# Side-chain swaps in a nanobody against tubulin-specific chaperone A

The target is tubulin-specific chaperone A from Percomorphaceae: MREAVHSGLCLSLPLTTIRLLPVVERRLAKEESTYKTEAKEQEEKIERMKAEAGDEYVIKKQMEVLQESKMMIHDSHRRLVTAHSALVQILETEEDLNESEEYKEAKNILDSLKSVM

The starting nanobody, numbered sequentially along its chain, is: DVQLVESGGGLVQPGGSLRLSCAASGRIIRTLYMGWFRQAPGKEREFVVAIVDGIIIEDAVSLEGRFTISRDNAKNTVYLQINSLRPEDTAVYYCASGGRVLNPDGSGSVHRHYWGQGTLVTVSS

Modelled complex:
Amino acid sequence: MREAVHSGLCLSLPLTTIRLLPVVERRLAKEESTYKTEAKEQEEKIERMKAEAGDEYVIKKQMEVLQESKMMIHDSHRRLVTAHSALVQILETEEDLNESEEYKEAKNILDSLKSVM
Amino acid sequence: DVQLVESGGGLVQPGGSLRLSCAASGRIIRTLYMGWFRQAPGKEREFVVAIVDGIIIEDAVSLEGRFTISRDNAKNTVYLQINSLRPEDTAVYYCASGGRVLNPDGSGSVHRHYWGQGTLVTVSS
């Protein structure tokens, strides 16, 4: 997985972390959402195949794909919770940076992602 | 006490390649990120690339595909493969890391950030 940021002048390591970690959180939230959508679509596909008396072997293979998507949902969520917790702790530790634009943006992203946790 | 030890720098001709290594040691509970910065002569230190929880975040300018980061979690080591080296890549390359570490006095843990000493890469014709 790859993300790009605009670099400017080198920030301190705390500010760099505060700038980068929200990128990770947003990516993980998007991945979780994408896998949820894929799983829902796969469930609907499987139900249509069953209603049309589809090949049991093909249906079984599609169910295996569905299970993989569900595992990816759980993996993405677990990683999101970990990244979220790390961001909370870093913002608490670096409270002296609270006037920086990076800190304010990170706080906003942290707050916007609480509902997904 | 966490230490970052870089290696792999040296003198190389344009078009060459180098692989930099950075090994982290110490009482680390959880590594949040490891990454690379560089400082060319007379310039400010600039961000190059990092791995944050398995996600690679790179400077937009360096998206030319010449810089490849990888991590060996078992060795707590990060690598930077630099290909097609150019004179403008001449810089001191610094490893950086952050994560949860044990306090030396046993009073729990805290989030810390660390720099390595740097390894010099010189690209000259």

Every structure and outcome here is a computed prediction, untested by experiment.

## Ile56Leu

Swap in Ile56Leu and the nanobody is predicted to bind much as before. In CDR2, Ile56 rests against target Arg2 and forms backbone hydrogen bonds with target Met1 and Glu3. Leucine only grazes target Val24, so the contacts do not explain the tie. The starting design stays.

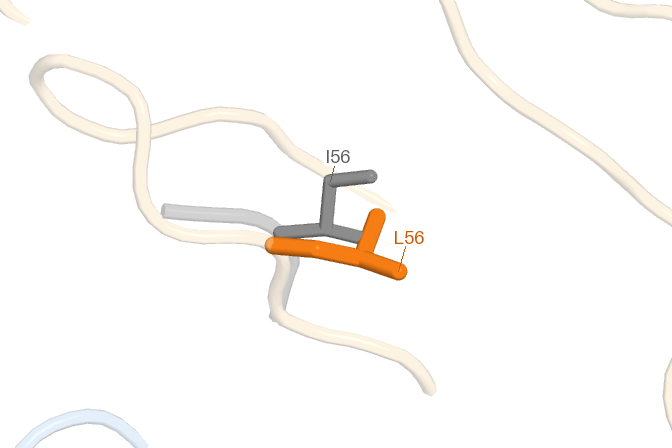
Ile56Leu, with the old binder laid onto the new pose, the old side chain gray and the new orange; no target residue (otherwise blue) is near enough to draw. These views use one predicted model apiece and draw its polar contacts as dashes; some don't hold up in repeat predictions, and the text doesn't count them.

## Asp59Arg + Val110Thr + His111Tyr

For Asp59Arg + Val110Thr + His111Tyr, the prediction is an improvement on the start. In CDR3, His111 touches target Ile90, while the larger tyrosine also covers Ala86 and Gln89 on that helix. Binder position 59 trades a hydrogen bond to target Ser7 for packing on Gly8, which also gains a backbone bond to binder Phe47. Position 110 makes no lasting contact either way.

Helix or loop contacts could explain the gain. All three swaps carry forward.

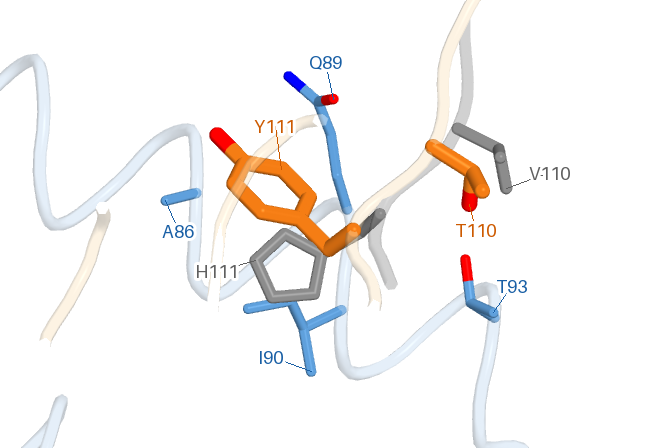
His111Tyr and Val110Thr with target Ala86, Gln89, Ile90 and Thr93.

## Ile56Thr + Glu58Phe + Tyr114Ile

The Ile56Thr + Glu58Phe + Tyr114Ile candidate is expected to bind far worse than the best design so far. Phe58 forfeits the glutamate's salt bridge to target Arg2, and Thr56 loses the backbone bonds to target Met1 and Glu3. Position 114 still only brushes target Leu13, so a looser hold on the target's strand is the likelier cause.

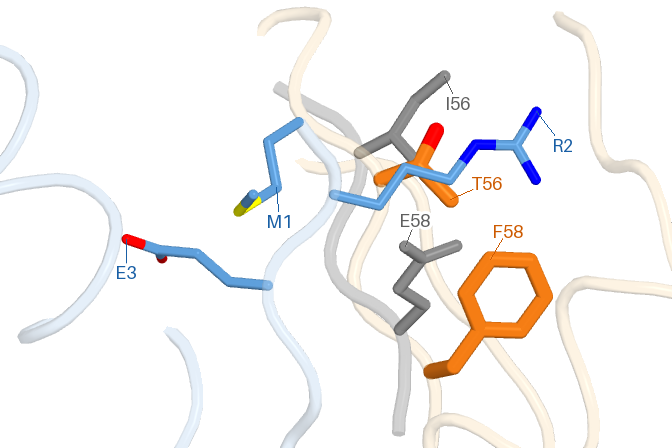
Glu58Phe and Ile56Thr with target Met1, Arg2 and Glu3.

## Leu32Asn + Ile56Ser + Glu58Tyr

Predicted binding for Leu32Asn + Ile56Ser + Glu58Tyr is far weaker than for the best design so far, and no reliable pose emerges. The swaps remove a hydrophobic partner for target Leu21, along with the isoleucine and acid that meet target Arg2. Any of these losses could matter.

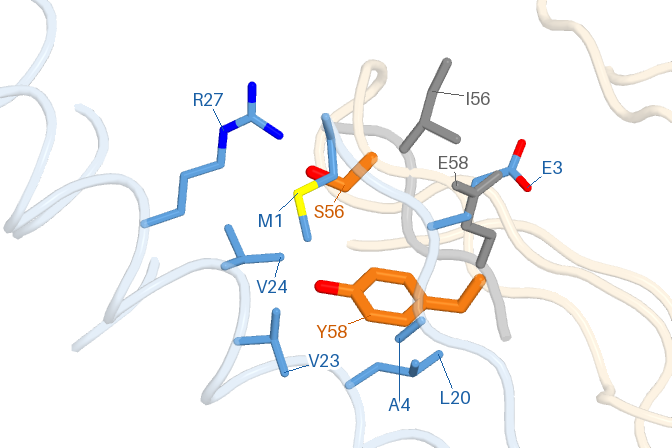
Glu58Tyr and Ile56Ser with target residues including Met1, Glu3 and Ala4.

## Glu58Asp

Basically, Glu58Asp leaves predicted binding where it is. The shorter acid keeps the salt bridge to target Arg2 and the backbone bonds to Glu3 and Val5, suggesting that either length suits this strand. The swap is not kept.

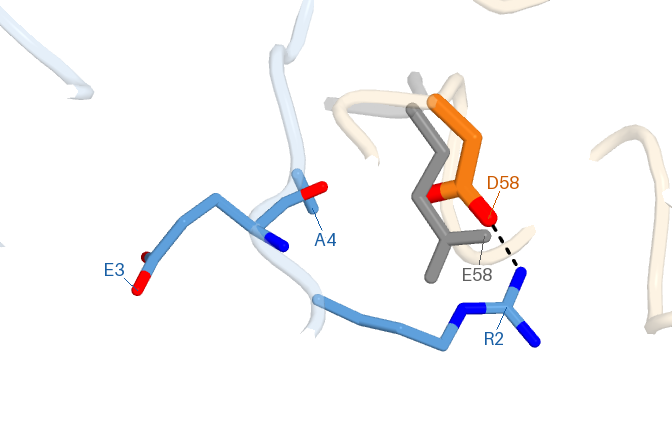
Glu58Asp with target Arg2, Glu3 and Ala4.

## Tyr33Ile

Swap in Tyr33Ile and the nanobody ends up a weaker predicted binder. This CDR1 tyrosine lies against target Thr17 and Leu20, which isoleucine hardly reaches, and framework contacts with target Cys10 and Val5 also disappear. A short, branched side chain may span this gap poorly. Tyrosine stays.

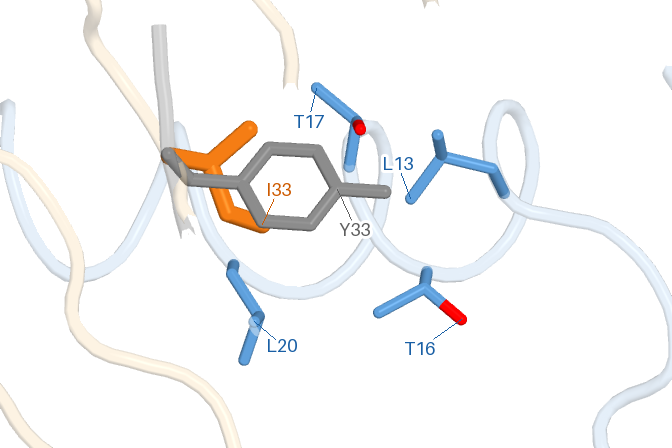
Tyr33Ile with target Leu13, Thr16, Thr17 and Leu20.

## Arg100Asp

For Arg100Asp, the prediction is a large regression from the best design so far. In CDR3, Arg100 hydrogen-bonds to target Gln89; with aspartate, the nanobody cannot be placed with confidence. A negative charge may be unwelcome here, though there are no dependable contacts to show why.

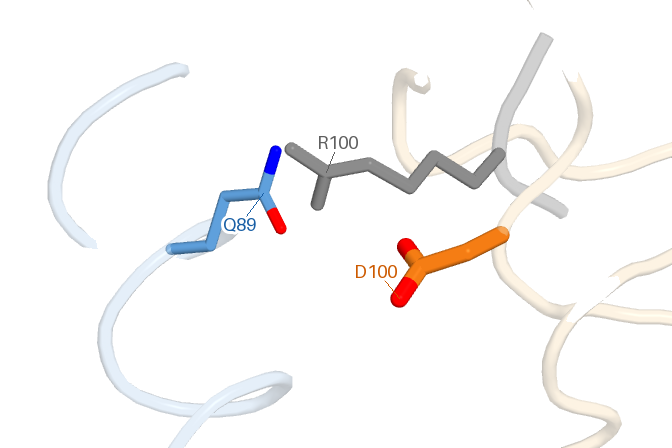
Arg100Asp with target Gln89.

## Leu32Ser + Ile55Leu + Ile57Phe

The Leu32Ser + Ile55Leu + Ile57Phe candidate is modelled to bind worse than the best design so far. Small, polar Ser32 nearly lets go of target Leu21, Leu55 exchanges target Leu28 for Met1, and Phe57 adds target Val24. Framework backbone bonds to target Gly8 and Cys10 vanish. The lost hydrophobic packing may outweigh what the ring adds.

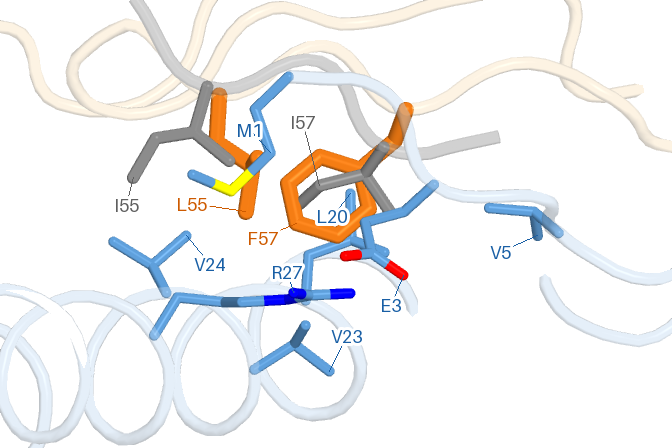
Ile57Phe and Ile55Leu with target residues including Val5, Leu20, Val24 and Arg27.

## Gly54Thr + Arg59Lys + Arg100Glu

Computed binding strength for Gly54Thr + Arg59Lys + Arg100Glu is lower than for the best design so far. Thr54 gains a hydrogen bond to target Arg79 as binder Asp53 loses its own. Lys59 keeps the contact with target Gly8, while Glu100 gives up target Gln89. An acid at binder position 100 is again a suspect, though not isolated here.

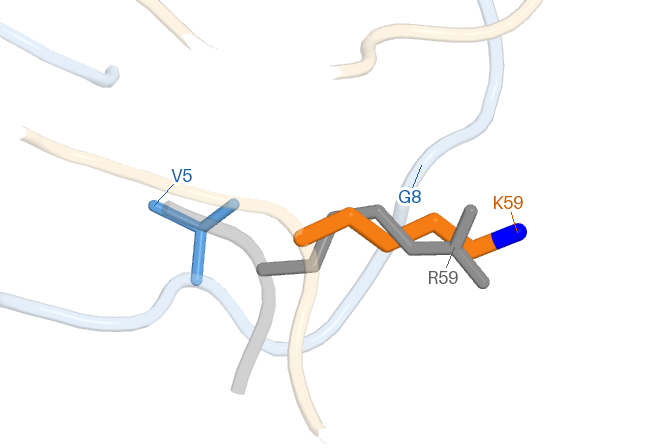
Arg59Lys with target Val5 and Gly8.

## Val52Leu + Tyr111His + His113Arg

Basically, Val52Leu + Tyr111His + His113Arg pushes predicted binding sharply downward, leaving no trustworthy pose. Beforehand, Val52 meets target Leu20 and Val24, and Tyr111 covers the helix around target Gln89. His113 nestles against target Leu13 and Pro14 while hydrogen-bonding to Thr17. A long arginine may fit that niche badly, but the blame cannot be divided.

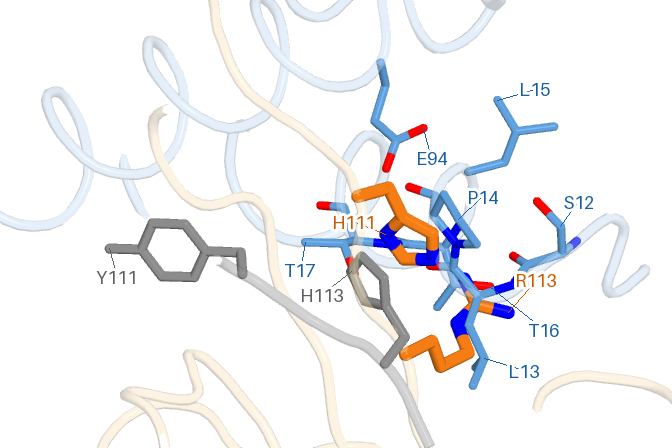
Tyr111His and His113Arg laid onto the earlier pose, with target residues including Leu13, Pro14, Thr17 and Glu94.

## Arg30Glu + Asp53Ala + Glu58Asp

Swap in Arg30Glu + Asp53Ala + Glu58Asp and the nanobody ends up a stronger predicted binder. In CDR1, Glu30 adds a hydrogen bond to the existing packing on target Thr82. Ala53 gives up the salt bridge to target Arg79 but keeps the backbone bond, and Asp58 preserves the strand contacts.

Since Glu58Asp alone is neutral, the gain plausibly involves the other swaps, perhaps by removing a positive charge near target Arg79. All three carry forward.

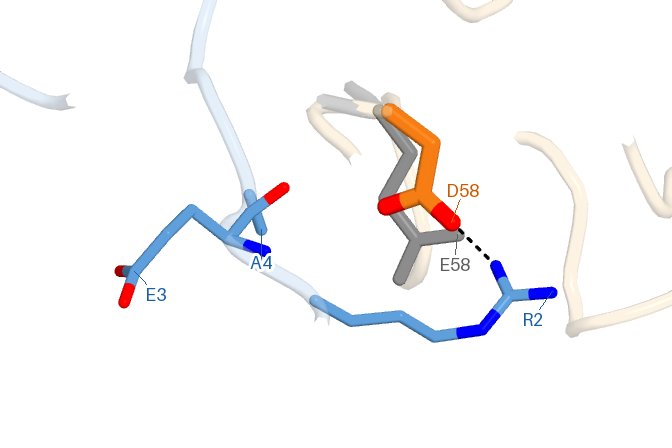
Glu58Asp with target Arg2, Glu3 and Ala4.

## Asp58Phe + Arg59Thr + Ala96Val

For Asp58Phe + Arg59Thr + Ala96Val, the prediction is a steep regression from the best design so far, with no dependable placement. The swaps remove the acid facing target Arg2, shorten the side chain on target Gly8 and add bulk against target Leu13. An aromatic at binder position 58 again accompanies a large drop, though never on its own.

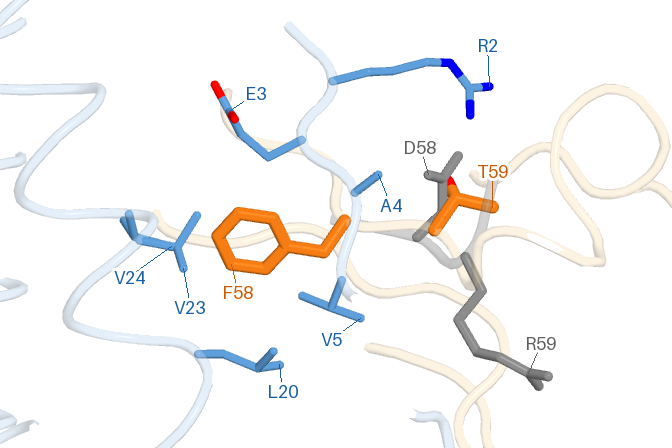
Asp58Phe and Arg59Thr laid onto the earlier pose, with target residues including Arg2, Glu3 and Val5.

## Ala53Asp + Asp58Glu + Tyr111His

The Ala53Asp + Asp58Glu + Tyr111His candidate is expected to bind worse than the best design so far. Asp53 restores the salt bridge to target Arg79, and Glu58 holds the strand as before. His111 loses target Ala86, and binder Arg100 loses its bond to target Gln89. The smaller ring may cost more than the salt bridge returns.

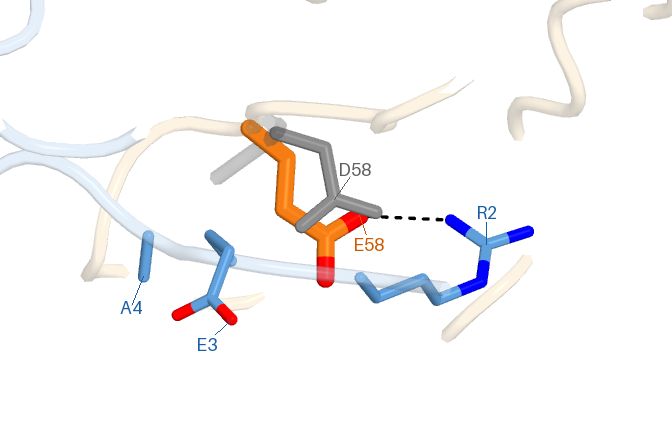
Asp58Glu with target Arg2, Glu3 and Ala4.

## Tyr33Met + Val52Met + Thr110Ser

Predicted binding for Tyr33Met + Val52Met + Thr110Ser seems level with the best design so far. Met52 reaches beyond target Val24 to Thr17, Leu20 and Leu21, while binder positions 33 and 110 remain marginal contacts. Framework contacts with target Cys10 and Val5 drop out, possibly cancelling the extra packing. The candidate is set aside.

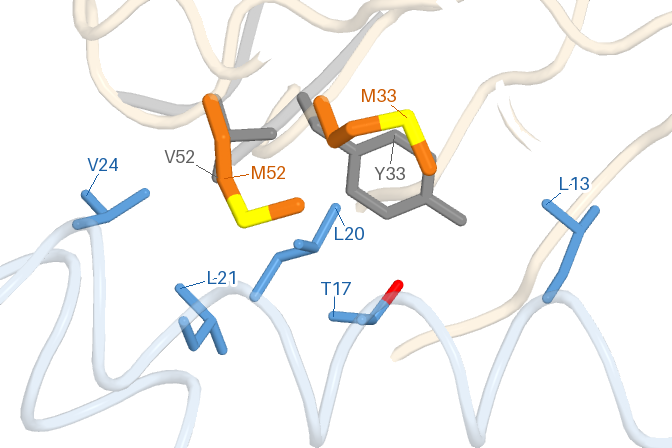
Val52Met and Tyr33Met with target Leu13, Thr17, Leu20, Leu21 and Val24.

## Ile55Pro

Basically, Ile55Pro sends predicted binding far downward, and the pose becomes uncertain. Ile55 bridges target Met1 and Glu3 and the helix bearing Val24, Arg27 and Leu28. Proline probably sacrifices that packing and may distort the neighbouring backbone pairing. Isoleucine stays.

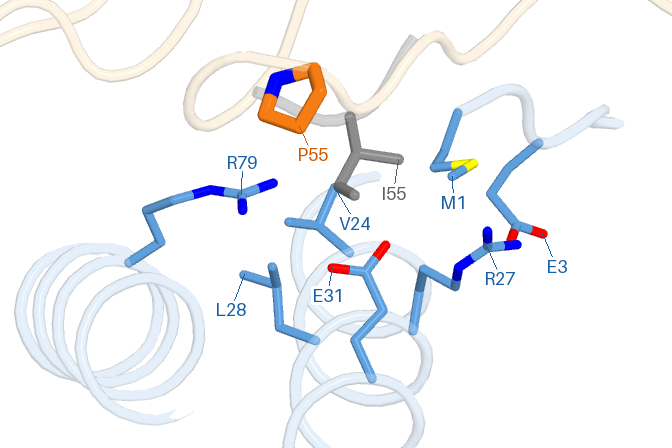
Ile55Pro laid onto the earlier pose, with target residues including Met1, Val24, Arg27 and Leu28.

## Ile56Leu in the updated design

Swap in Ile56Leu and the nanobody is predicted to bind much like the best design so far. Leucine keeps the packing on target Arg2 and the backbone bond to Glu3, but not the one to Met1. A similar hydrophobic side chain appears tolerated, but is not adopted.

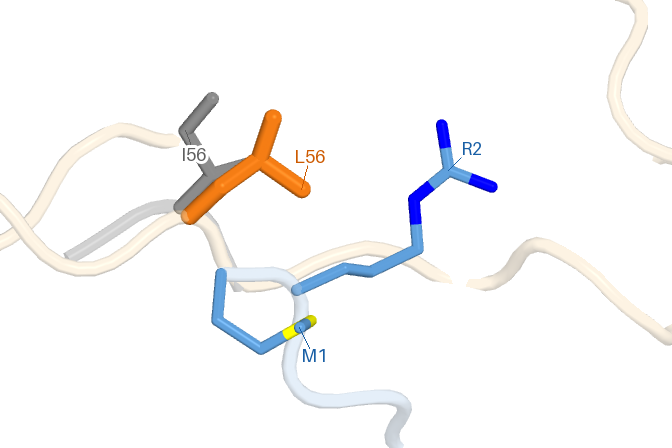
Ile56Leu with target Met1 and Arg2.

## Ala53Trp + Ile55Val + Tyr114Phe

For Ala53Trp + Ile55Val + Tyr114Phe, the prediction is a large step back from the best design so far. Trp53 adds packing on target Val24 and Thr82, but the shorter Val55 loses target Met1, Arg27 and Leu28. Position 114 still just skims target Leu13, and binder Phe47 releases target Gly8. Lost reach, added bulk or both may be responsible.

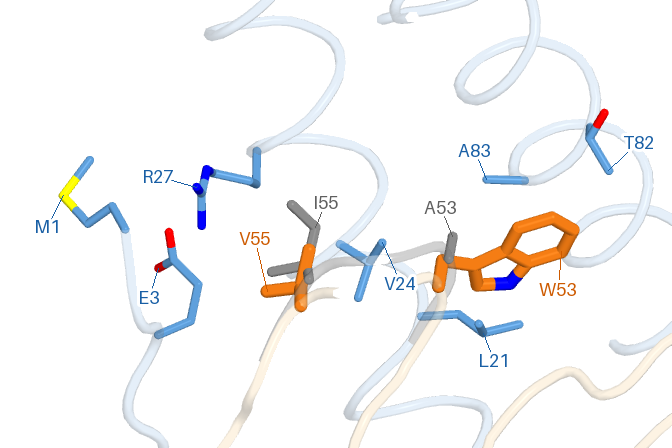
Ile55Val and Ala53Trp with target residues including Glu3, Val24, Arg27 and Thr82.

## Gly98Leu

The Gly98Leu candidate is modelled to bind better than the best design so far. This CDR3 glycine has no lasting contact, whereas leucine lightly touches target Thr17, Leu21, Ala86 and Ile90, probably filling a largely hydrophobic gap between helices. Binder Leu32 shifts from target Ala86 to Ala83. Binder Arg100 loses its bond to target Gln89, so that bond appears dispensable. The swap is kept.

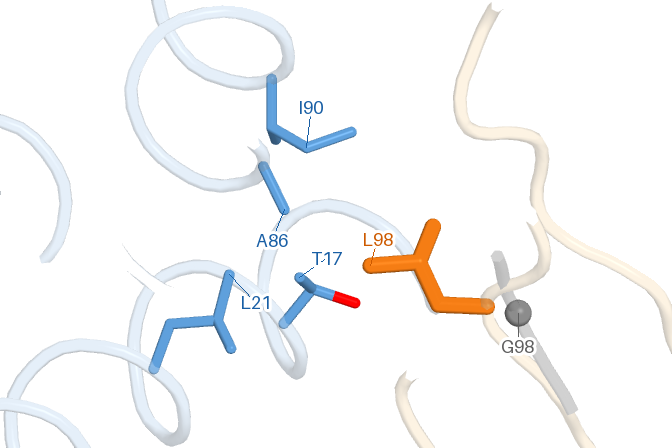
Gly98Leu with target Thr17, Leu21, Ala86 and Ile90.

## The resulting design

The best design overall carries Arg30Glu + Asp53Ala + Glu58Asp + Asp59Arg + Gly98Leu + Val110Thr + His111Tyr. It is predicted to bind far better than the start, with a confidently modelled interface.

Its sequence is: DVQLVESGGGLVQPGGSLRLSCAASGRIIETLYMGWFRQAPGKEREFVVAIVAGIIIDRAVSLEGRFTISRDNAKNTVYLQINSLRPEDTAVYYCASLGRVLNPDGSGSTYRHYWGQGTLVTVSS

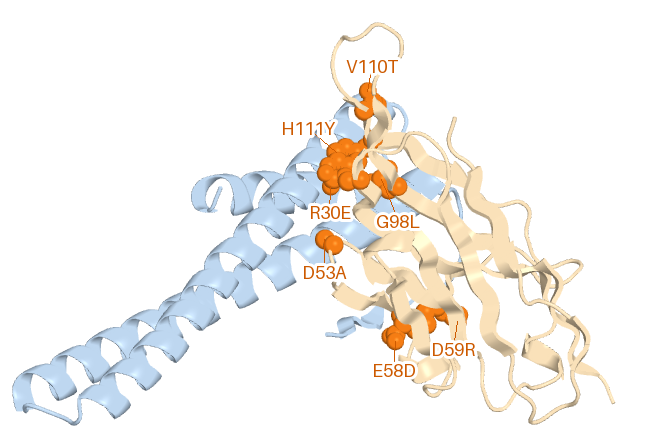
The final complex, with the target pale blue, the binder pale orange and side chains changed from the start as orange spheres.

## What this target wants

The predictions favor a CDR2 that pairs with the target's N-terminal strand, with isoleucine or leucine at binder position 56 and either acid at 58 facing target Arg2. Hydrophobic binder residues Ile55 and Ile57 link that strand to the helix around target Val24.

Across the helices, they favor binder Leu32, Tyr33 and Leu98, with Leu98 the only gain traced to a single swap. Binder Tyr111, Glu30, Ala53 and Arg59 have support only in combinations. Binder His113, Phe37 and Trp115 surround target Leu13 with rings, while the backbones of binder Arg45 and Phe47 hold the target's loop.

On the binder, the predictions argue against proline at 55, isoleucine at 33 and an acid at 100. Less directly, they disfavor aromatics at 58, small polar residues at 32 or 56, and a return to histidine at 111.